# Substitutions in a helical minibinder against a Legionella haloacid dehalogenase

A tryptophan at the end of a strand, leading into a hydrophobic loop, was the landmark of this site on the target, a haloacid dehalogenase from Legionella. The starting design, a 65-residue minibinder, met the site with its first and third helices. All structures and binding outcomes here were computed, and none was measured.

Target sequence: MLFIFDFDGTIVSENTHNLLAGSSGNLEELWQILSRIEPVGGAEIWKETLQLLLKKGHHVAIASFNSFGGLLFPRYLKEVIGLELSEVDRICIHSWLPFPMQGSNKTQHIQAIQSELNYQGPTCLIDDDDNNLKAAKSQGLFTIPATGKHLLDVQKLALNPPKLGPFFRTVPFSDIPLLKAFCCYK

Starting binder sequence: MWRIYSPHARRFARQLVRSLYRALRAGRASREDVDRVIALMREAFRVPGSDDDIVRAVRLYNAII

A model of the two together, with the target as the first chain:
């Protein structure tokens, strides 16, 4: 299964995009701002949950509007949440501004993540924003509202994921799916 | 150092470039602005310790989008 996490309001309770965009600091000063923010429910439960997802063979991704997230979220996963570098490398991070910004949701990020992973199976969005959740449901995704206890629902779903249907097949040769993924990537 | 996370750094650069080209096609960004962000990103990858260039690239990207 693919689990896609928002960052702001989901991993942390703050709006990190606004905090970082409002700073004039250098990269290390931006890191000091982010590193002080505790994950919702604490680092230990996040580490255990993300490790469970990876151990069970699930895909794990982050979808964020925070354009600094590509620079800083890998470090946050390693140094605050406490994942190993090999585990961080397995997390697909898409952290950029959607276009157009007004009226936007996570549809562009979800499609980009699924295309990069070449994965079309059961997908779940974990997000605090109702507009993002509604858009994901309209695309056939599972959703978990980030209410503060959302990791309990994530762990439950990870241990009993939806079954793959008989029509869930990719192209049989890996080079053909890679060519299609590249074309869609542009 | 953000470069220690090398697989994410290259993915990040490609993602920003894709977003910039979407804005350029939509008439929201100038070619000059897009080229400036890409130049800052190239410099950040070339010279160790050029963290200022990557932060400037992201800030210009934010101003464009």

Binder helix 1 ran from the target helix bearing Leu71 and Pro74, along the strand ending in Trp96, to Phe99 in the loop beyond. Helix 3 lay against target Leu27, Ser67, Phe68 and Leu97. Each mutant was made from the best design so far, called the working design, and compared with it.

## R11V+R18W

The prediction for R11V+R18W was essentially no change from the working design. On binder helix 1, Arg11 had formed a salt bridge with target Glu116, which valine only grazed. Position 18, previously without a lasting contact, now rested a tryptophan on target Trp96 and Leu179. The loss and gain may have cancelled, or neither mattered much. The pair was not kept.

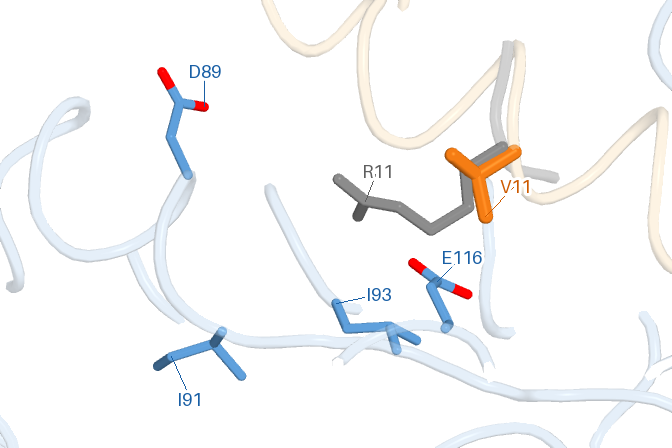
R11V near target Asp89, Ile93 and Glu116, with the old side chain gray, the new one orange and target residues blue. The close-ups each come from a single predicted structure, whose polar contacts are dashed; a bond that most other predictions lack is treated as absent in the text.

## F12Y+V58A

Against the working design, F12Y+V58A roughly tied on predicted affinity. Binder Tyr12 preserved the phenylalanine's packing against target Gly70 and Leu71 and added a hydrogen bond to the Ser67 backbone. On helix 3, the smaller Ala58 still reached target Phe68 but no longer Ser67. Any benefit from the new bond may have been offset by that lost packing, and the starting design stayed.

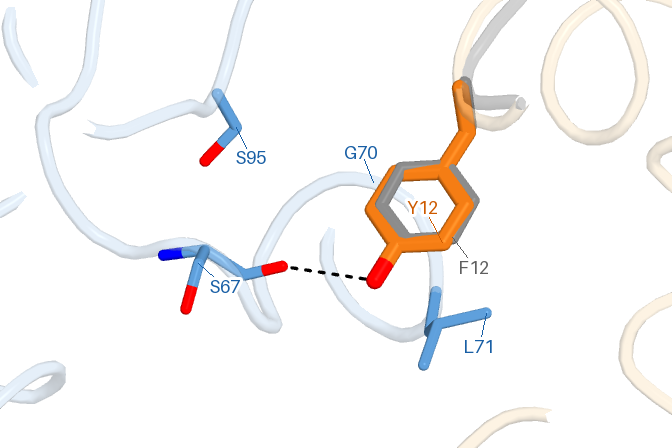
F12Y beside target Ser67, Gly70, Leu71 and Ser95.

## Q15H+L60H

According to the structural model, Q15H+L60H decreased binding. Binder Gln15 had hydrogen-bonded to target His94 and the Ile93 backbone, a good use of a flexible amide beside a strand. Histidine retained only the packing against Trp96. Binder position 60 had no persistent target contact in either form. The lost bonds offered one explanation, but histidine might also have unsettled helix 3.

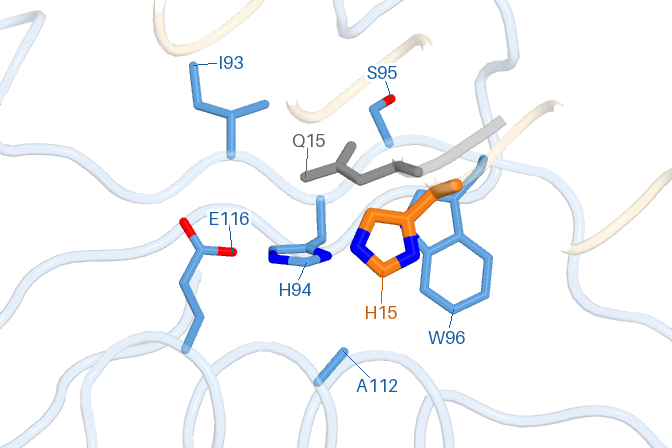
Q15H beside target Ile93, His94, Trp96 and Glu116.

## Y5H+V55H

With Y5H+V55H, predicted binding went down. Binder Tyr5 had spread across target Pro74, Arg75, Lys78 and Leu85, and the smaller histidine held none of them steadily. On helix 3, Val55 had sat against target Leu27 and Leu30, whereas His55 met Asn26 and Phe68 and bonded to the Gly25 backbone. Both substitutions gave up nonpolar packing, so either could have been responsible.

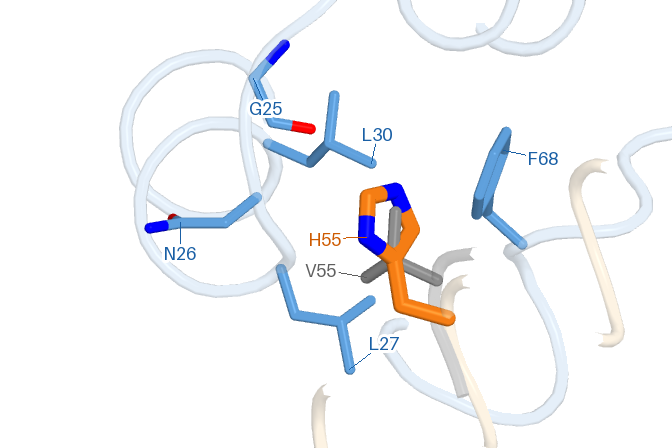
V55H among target Gly25, Asn26, Leu27, Leu30 and Phe68.

## R22A+R42D

Mutant R22A+R42D was predicted to be affinity-preserving. Binder Arg22 had only brushed target Trp96, Phe99 and Gln108, so alanine had little to lose. Position 42, on helix 2, stayed out of the interface with either charge. Neither arginine seemed important in this design, and the substitutions were not carried forward.

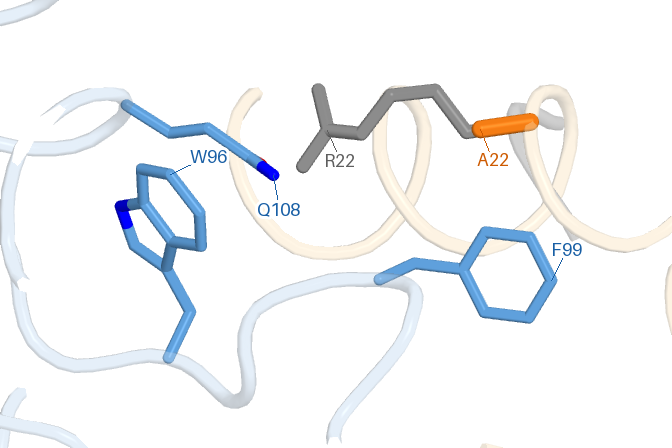
R22A near target Trp96, Phe99 and Gln108.

## S19R+R59K

All told, S19R+R59K bound the target more strongly in the model, and it became the working design. Binder Ser19 had scarcely reached target Leu97, while the longer arginine lay against Trp96. On helix 3, Lys59 kept the hydrogen bond to the target Ser23 backbone, lost that to Gly25, and leaned on Phe68 instead of Ser24.

Binder Tyr61 also gained contact with target Trp96, although binder Gln15 lost its own and Arg11 lost its salt bridge. Better coverage of the target's aromatic rings was a plausible reason for the gain, but neither substitution was tested alone.

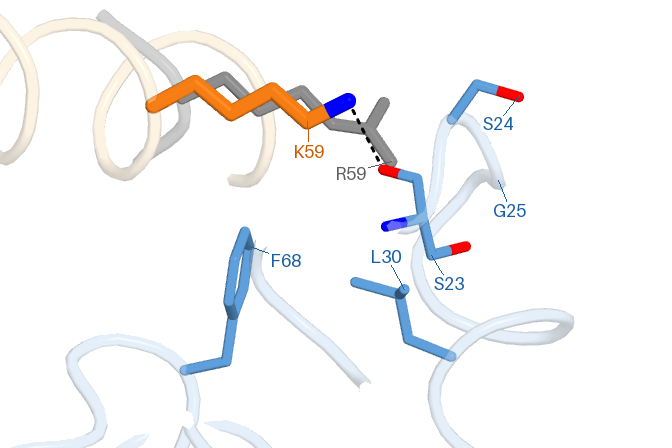
R59K beside target Ser23, Ser24, Gly25 and Phe68.

## R28G+V55E

The prediction for R28G+V55E was a large regression from the working design. Glycine removed the contact between Arg28, in a binder loop, and target Phe99. Binder Glu55 bonded to the target Leu27 backbone but lost Leu30 and brought a charge against Leu27 and Phe68. Nearby, binder Lys59 let go of target Ser23 and Phe68. Stripping water from a carboxylate in this greasy patch was probably costly, though the more flexible loop could have contributed.

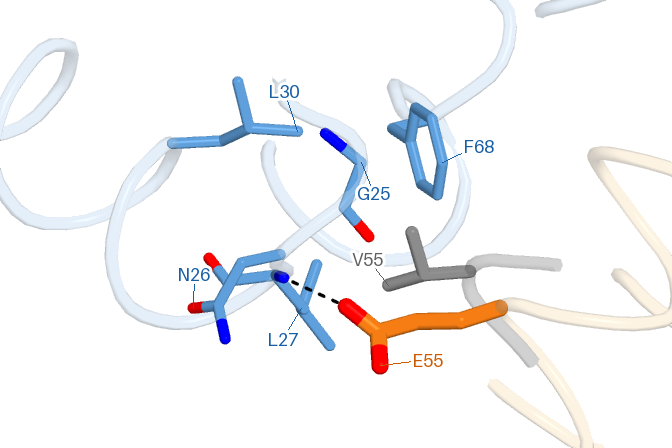
V55E among target Asn26, Leu27, Leu30 and Phe68.

## F12I+V55E

Against the working design, F12I+V55E lost heavily on predicted affinity. The mutant could not be placed reliably on the target, so there were no new contacts to interpret. Binder Phe12 had laid a flat ring against target Ser67, Gly70 and Leu71, a fit that branched isoleucine might not reproduce. The recurrence of V55E in a large loss cast suspicion on the glutamate and left the effect of isoleucine unresolved.

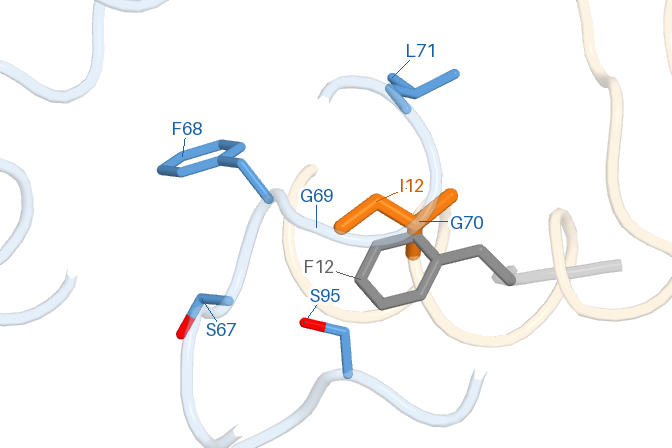
F12I with target Ser67, Gly70, Leu71 and Ser95.

## Q15P+R28A

According to the model, Q15P+R28A sharply decreased binding, and no trustworthy complex emerged. The substitutions removed the binder Gln15 amide that had bonded to target Ile93 and His94, along with the Arg28 side chain that had covered target Phe99. Proline also lacks the backbone hydrogen needed in mid-helix, so distortion of helix 1 was a reasonable, unconfirmed explanation.

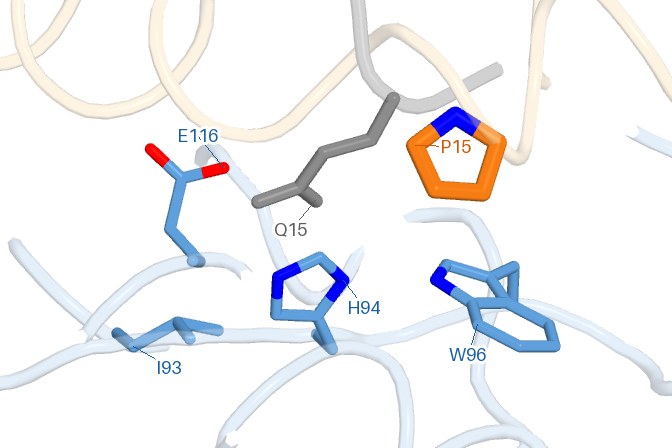
Q15P with target Ile93, His94, Trp96 and Glu116.

## A23I+I54T

With A23I+I54T, computed binding went down. Both positions kept their partners: binder Ile23 touched target Phe99, and binder Thr54 touched target Leu71. Those contacts alone did not explain the decline. Around them, binder Arg28, Val55 and Lys59 lost their holds on target Phe99, Leu30 and Ser23, respectively. Extra bulk at 23 or a smaller, more polar residue at 54 may have shifted the fit.

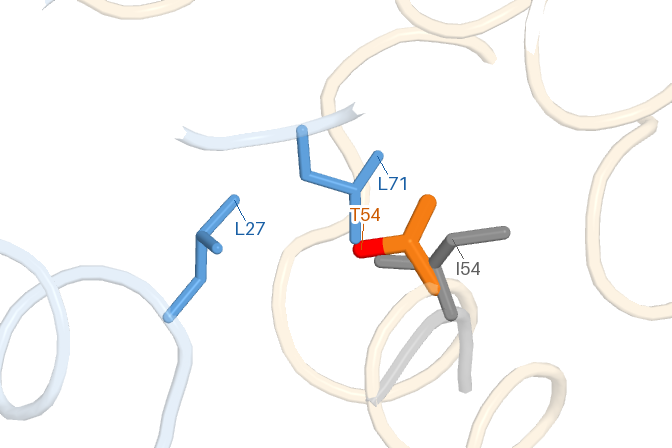
I54T beside target Leu27 and Leu71.

## Y5N+V58E

Mutant Y5N+V58E was predicted to be strongly affinity-lowering. Binder Asn5 lost the tyrosine's broad packing around target Pro74 and its hydrogen bond to Glu79. Binder Glu58 still met target Ser67 and Phe68, but placed a charge beside the ring, and neighboring binder Tyr61 lost its bond to the target Leu97 backbone. The result fitted a need for tyrosine at position 5, although the glutamate could equally have done harm.

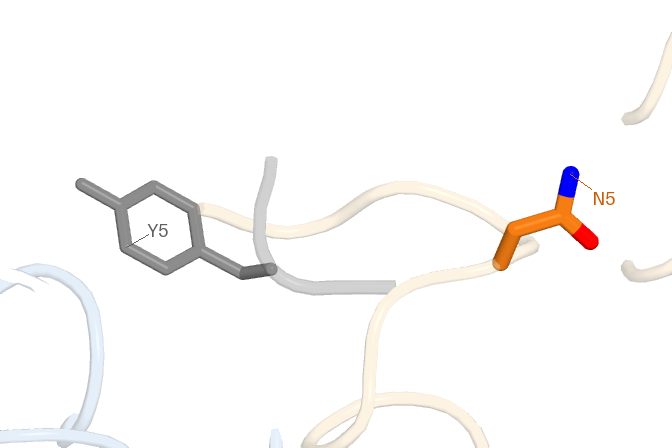
Y5N, with the old binder laid onto the new pose and no target residue close enough to be drawn.

## H8Y+N62S

All told, H8Y+N62S was predicted to bind far more weakly, and its position on the target was uncertain. Binder His8 had fitted against target Pro74 and Val88 while bonding to Asp89. On helix 3, Asn62 had bonded to target Ser67 and touched Leu97. Tyrosine may have been too large for the first site, or serine too short for the second.

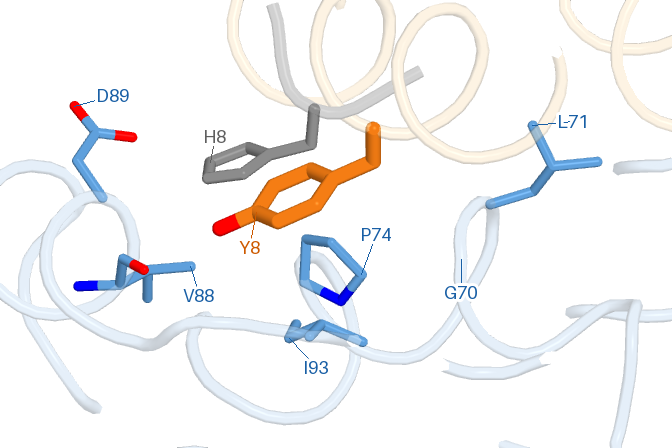
H8Y laid onto the earlier design's pose, near target Pro74, Val88, Asp89 and Ile93.

## F12H+R19Q

The prediction for F12H+R19Q was an improvement on the working design. Binder His12 kept a flat ring against target Gly70 and Leu71 and added hydrogen bonds to the backbone of Ser67, Gly70 and Ser95. Binder Gln19 stayed on target Trp96 and bonded to the Phe99 backbone. Along helix 1, Gln15 and Leu16 also settled against target Trp96, and binder Arg22 bonded to target Gln108.

Ring nitrogens and an amide plausibly suited this stretch of accessible backbone, though the credit could not be divided between them. Both were carried forward, joining Lys59 in the new working design.

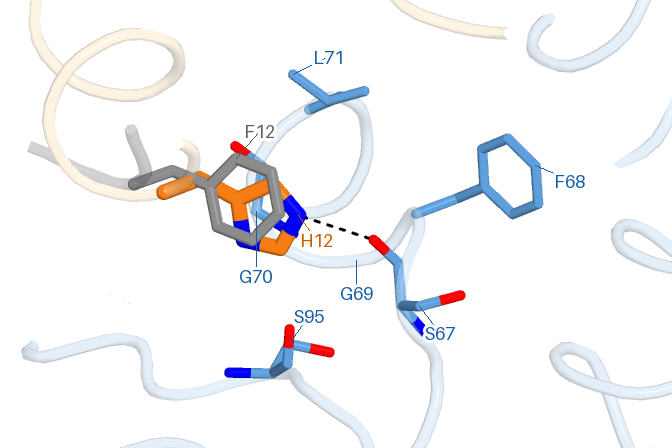
F12H among target Ser67, Gly70, Leu71 and Ser95.

## V55A+Y61W

Against the new working design, V55A+Y61W lost on predicted affinity. Binder Val55 had nestled against target Asn26, Leu27 and Leu30, whereas alanine only skimmed that surface. Binder Trp61 added contact with target Trp96 but lacked the tyrosine's hydrogen bond to the Leu97 backbone. Binder His12 and Gln19 lost backbone bonds too. The larger ring apparently did not make up for these losses.

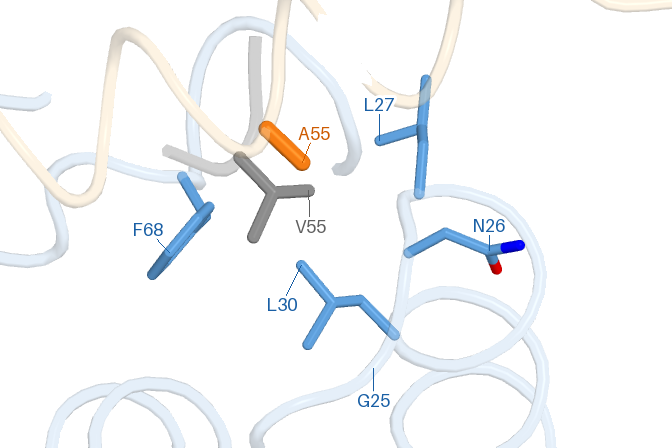
V55A near target Asn26, Leu27, Leu30 and Phe68.

## Q15H+K59R

According to the model, Q15H+K59R left binding about the same, and it was not adopted. Binder His15 stayed against target His94 and Trp96 and traded the Ile93 backbone bond for one to Glu116. Binder Arg59 recovered its original contacts with target Ser24 and Gly25.

Histidine at 15 was thus tolerable here. The earlier decline with Q15H+L60H may have reflected His60, or a setting in which His15 found no bonding partner. The tie also gave no sign that position 59 needed lysine over arginine.

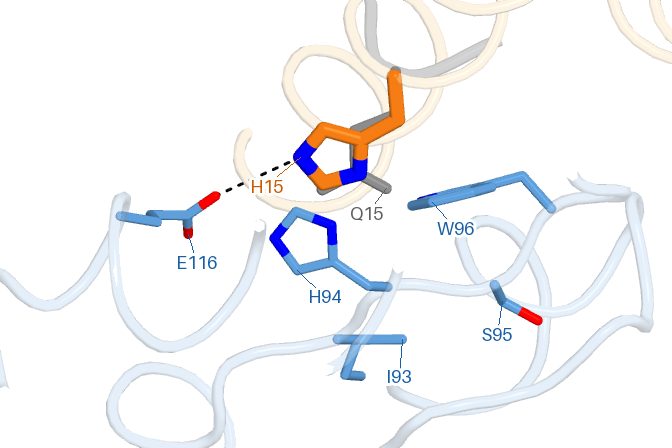
Q15H with target Ile93, His94, Trp96 and Glu116.

## Q19N+R22K

With Q19N+R22K, predicted binding stayed about level. The shorter binder Asn19 largely withdrew from target Trp96 and lost the bond to the Phe99 backbone. One helical turn along, binder Lys22 picked up a bond to that backbone while retaining the link to target Gln108. This handover may have compensated. The working design was unchanged.

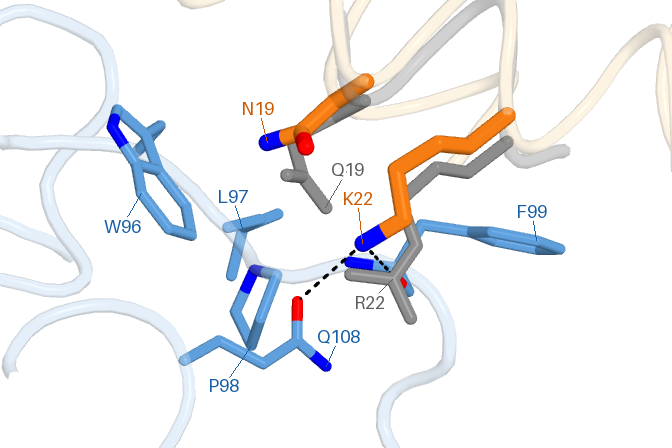
Q19N+R22K beside target Trp96, Leu97, Phe99 and Gln108.

## D51E+D52S

Mutant D51E+D52S was computed to be affinity-preserving. Early in binder helix 3, Glu51 made looser contact with target Leu27 than aspartate had, and Ser52 gave up a glancing contact with target Asn26. Binder Ile54 also slipped off target Leu27. These contacts seemed peripheral, and neither substitution was kept.

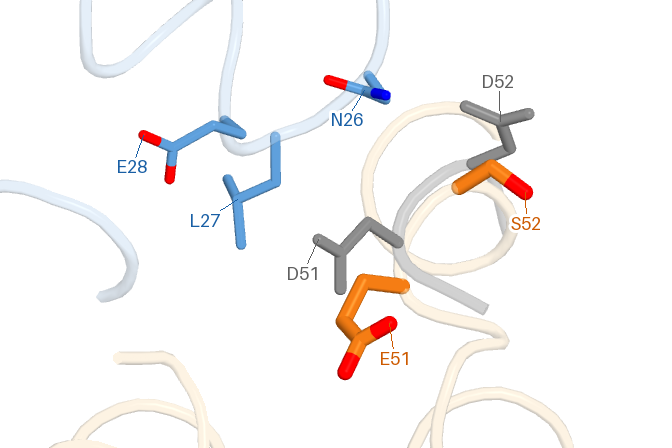
D51E+D52S near target Asn26, Leu27 and Glu28.

## The final design: F12H+S19Q+R59K

The best design overall was the one produced by F12H+R19Q. It differed from the start by F12H+S19Q+R59K, with position 19 having passed through arginine. It was predicted to bind better than the starting design, and its interface was modelled with confidence.

Final binder sequence: MWRIYSPHARRHARQLVRQLYRALRAGRASREDVDRVIALMREAFRVPGSDDDIVRAVKLYNAII

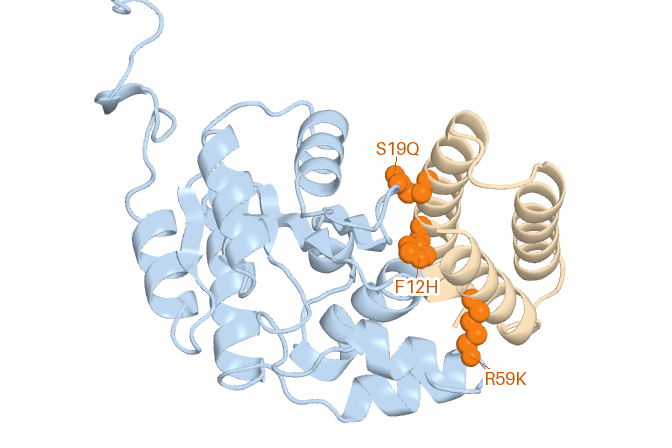
The whole final complex, with the target pale blue, the binder pale orange and the side chains of F12H+S19Q+R59K as orange spheres.

## What the predictions favored

Because substitutions came in pairs, preferences at single positions remained inferences. On binder helix 1, the predictions favored side chains that combined packing with hydrogen bonding: tyrosine at 5 against the target helix, histidine at 8 beside target Asp89, and a flat ring at 12, with histidine in the best design. Position 15 accepted glutamine or, in one setting, histidine. A long polar residue at 19 covered target Trp96, while binder positions 22, 23, 26 and 28 surrounded target Phe99.

On helix 3, they favored branched hydrophobic residues at 54 and 55 against target Leu27, Leu30 and Leu71, and a small nonpolar residue at 58 against target Phe68. Lysine or arginine at 59 reached the target Ser23 backbone, and binder Tyr61 and Asn62 bonded to target Leu97 and Ser67. Binder positions 11, 18, 22, 42, 51 and 52 tolerated the substitutions tried.

Every mutant that replaced binder Tyr5, Arg28 or Val55 was predicted to bind more weakly. The predictions also argued against glutamate at 55 or 58, proline within helix 1, enlarging His8 while shortening Asn62, and adding bulk at 23 while making 54 polar.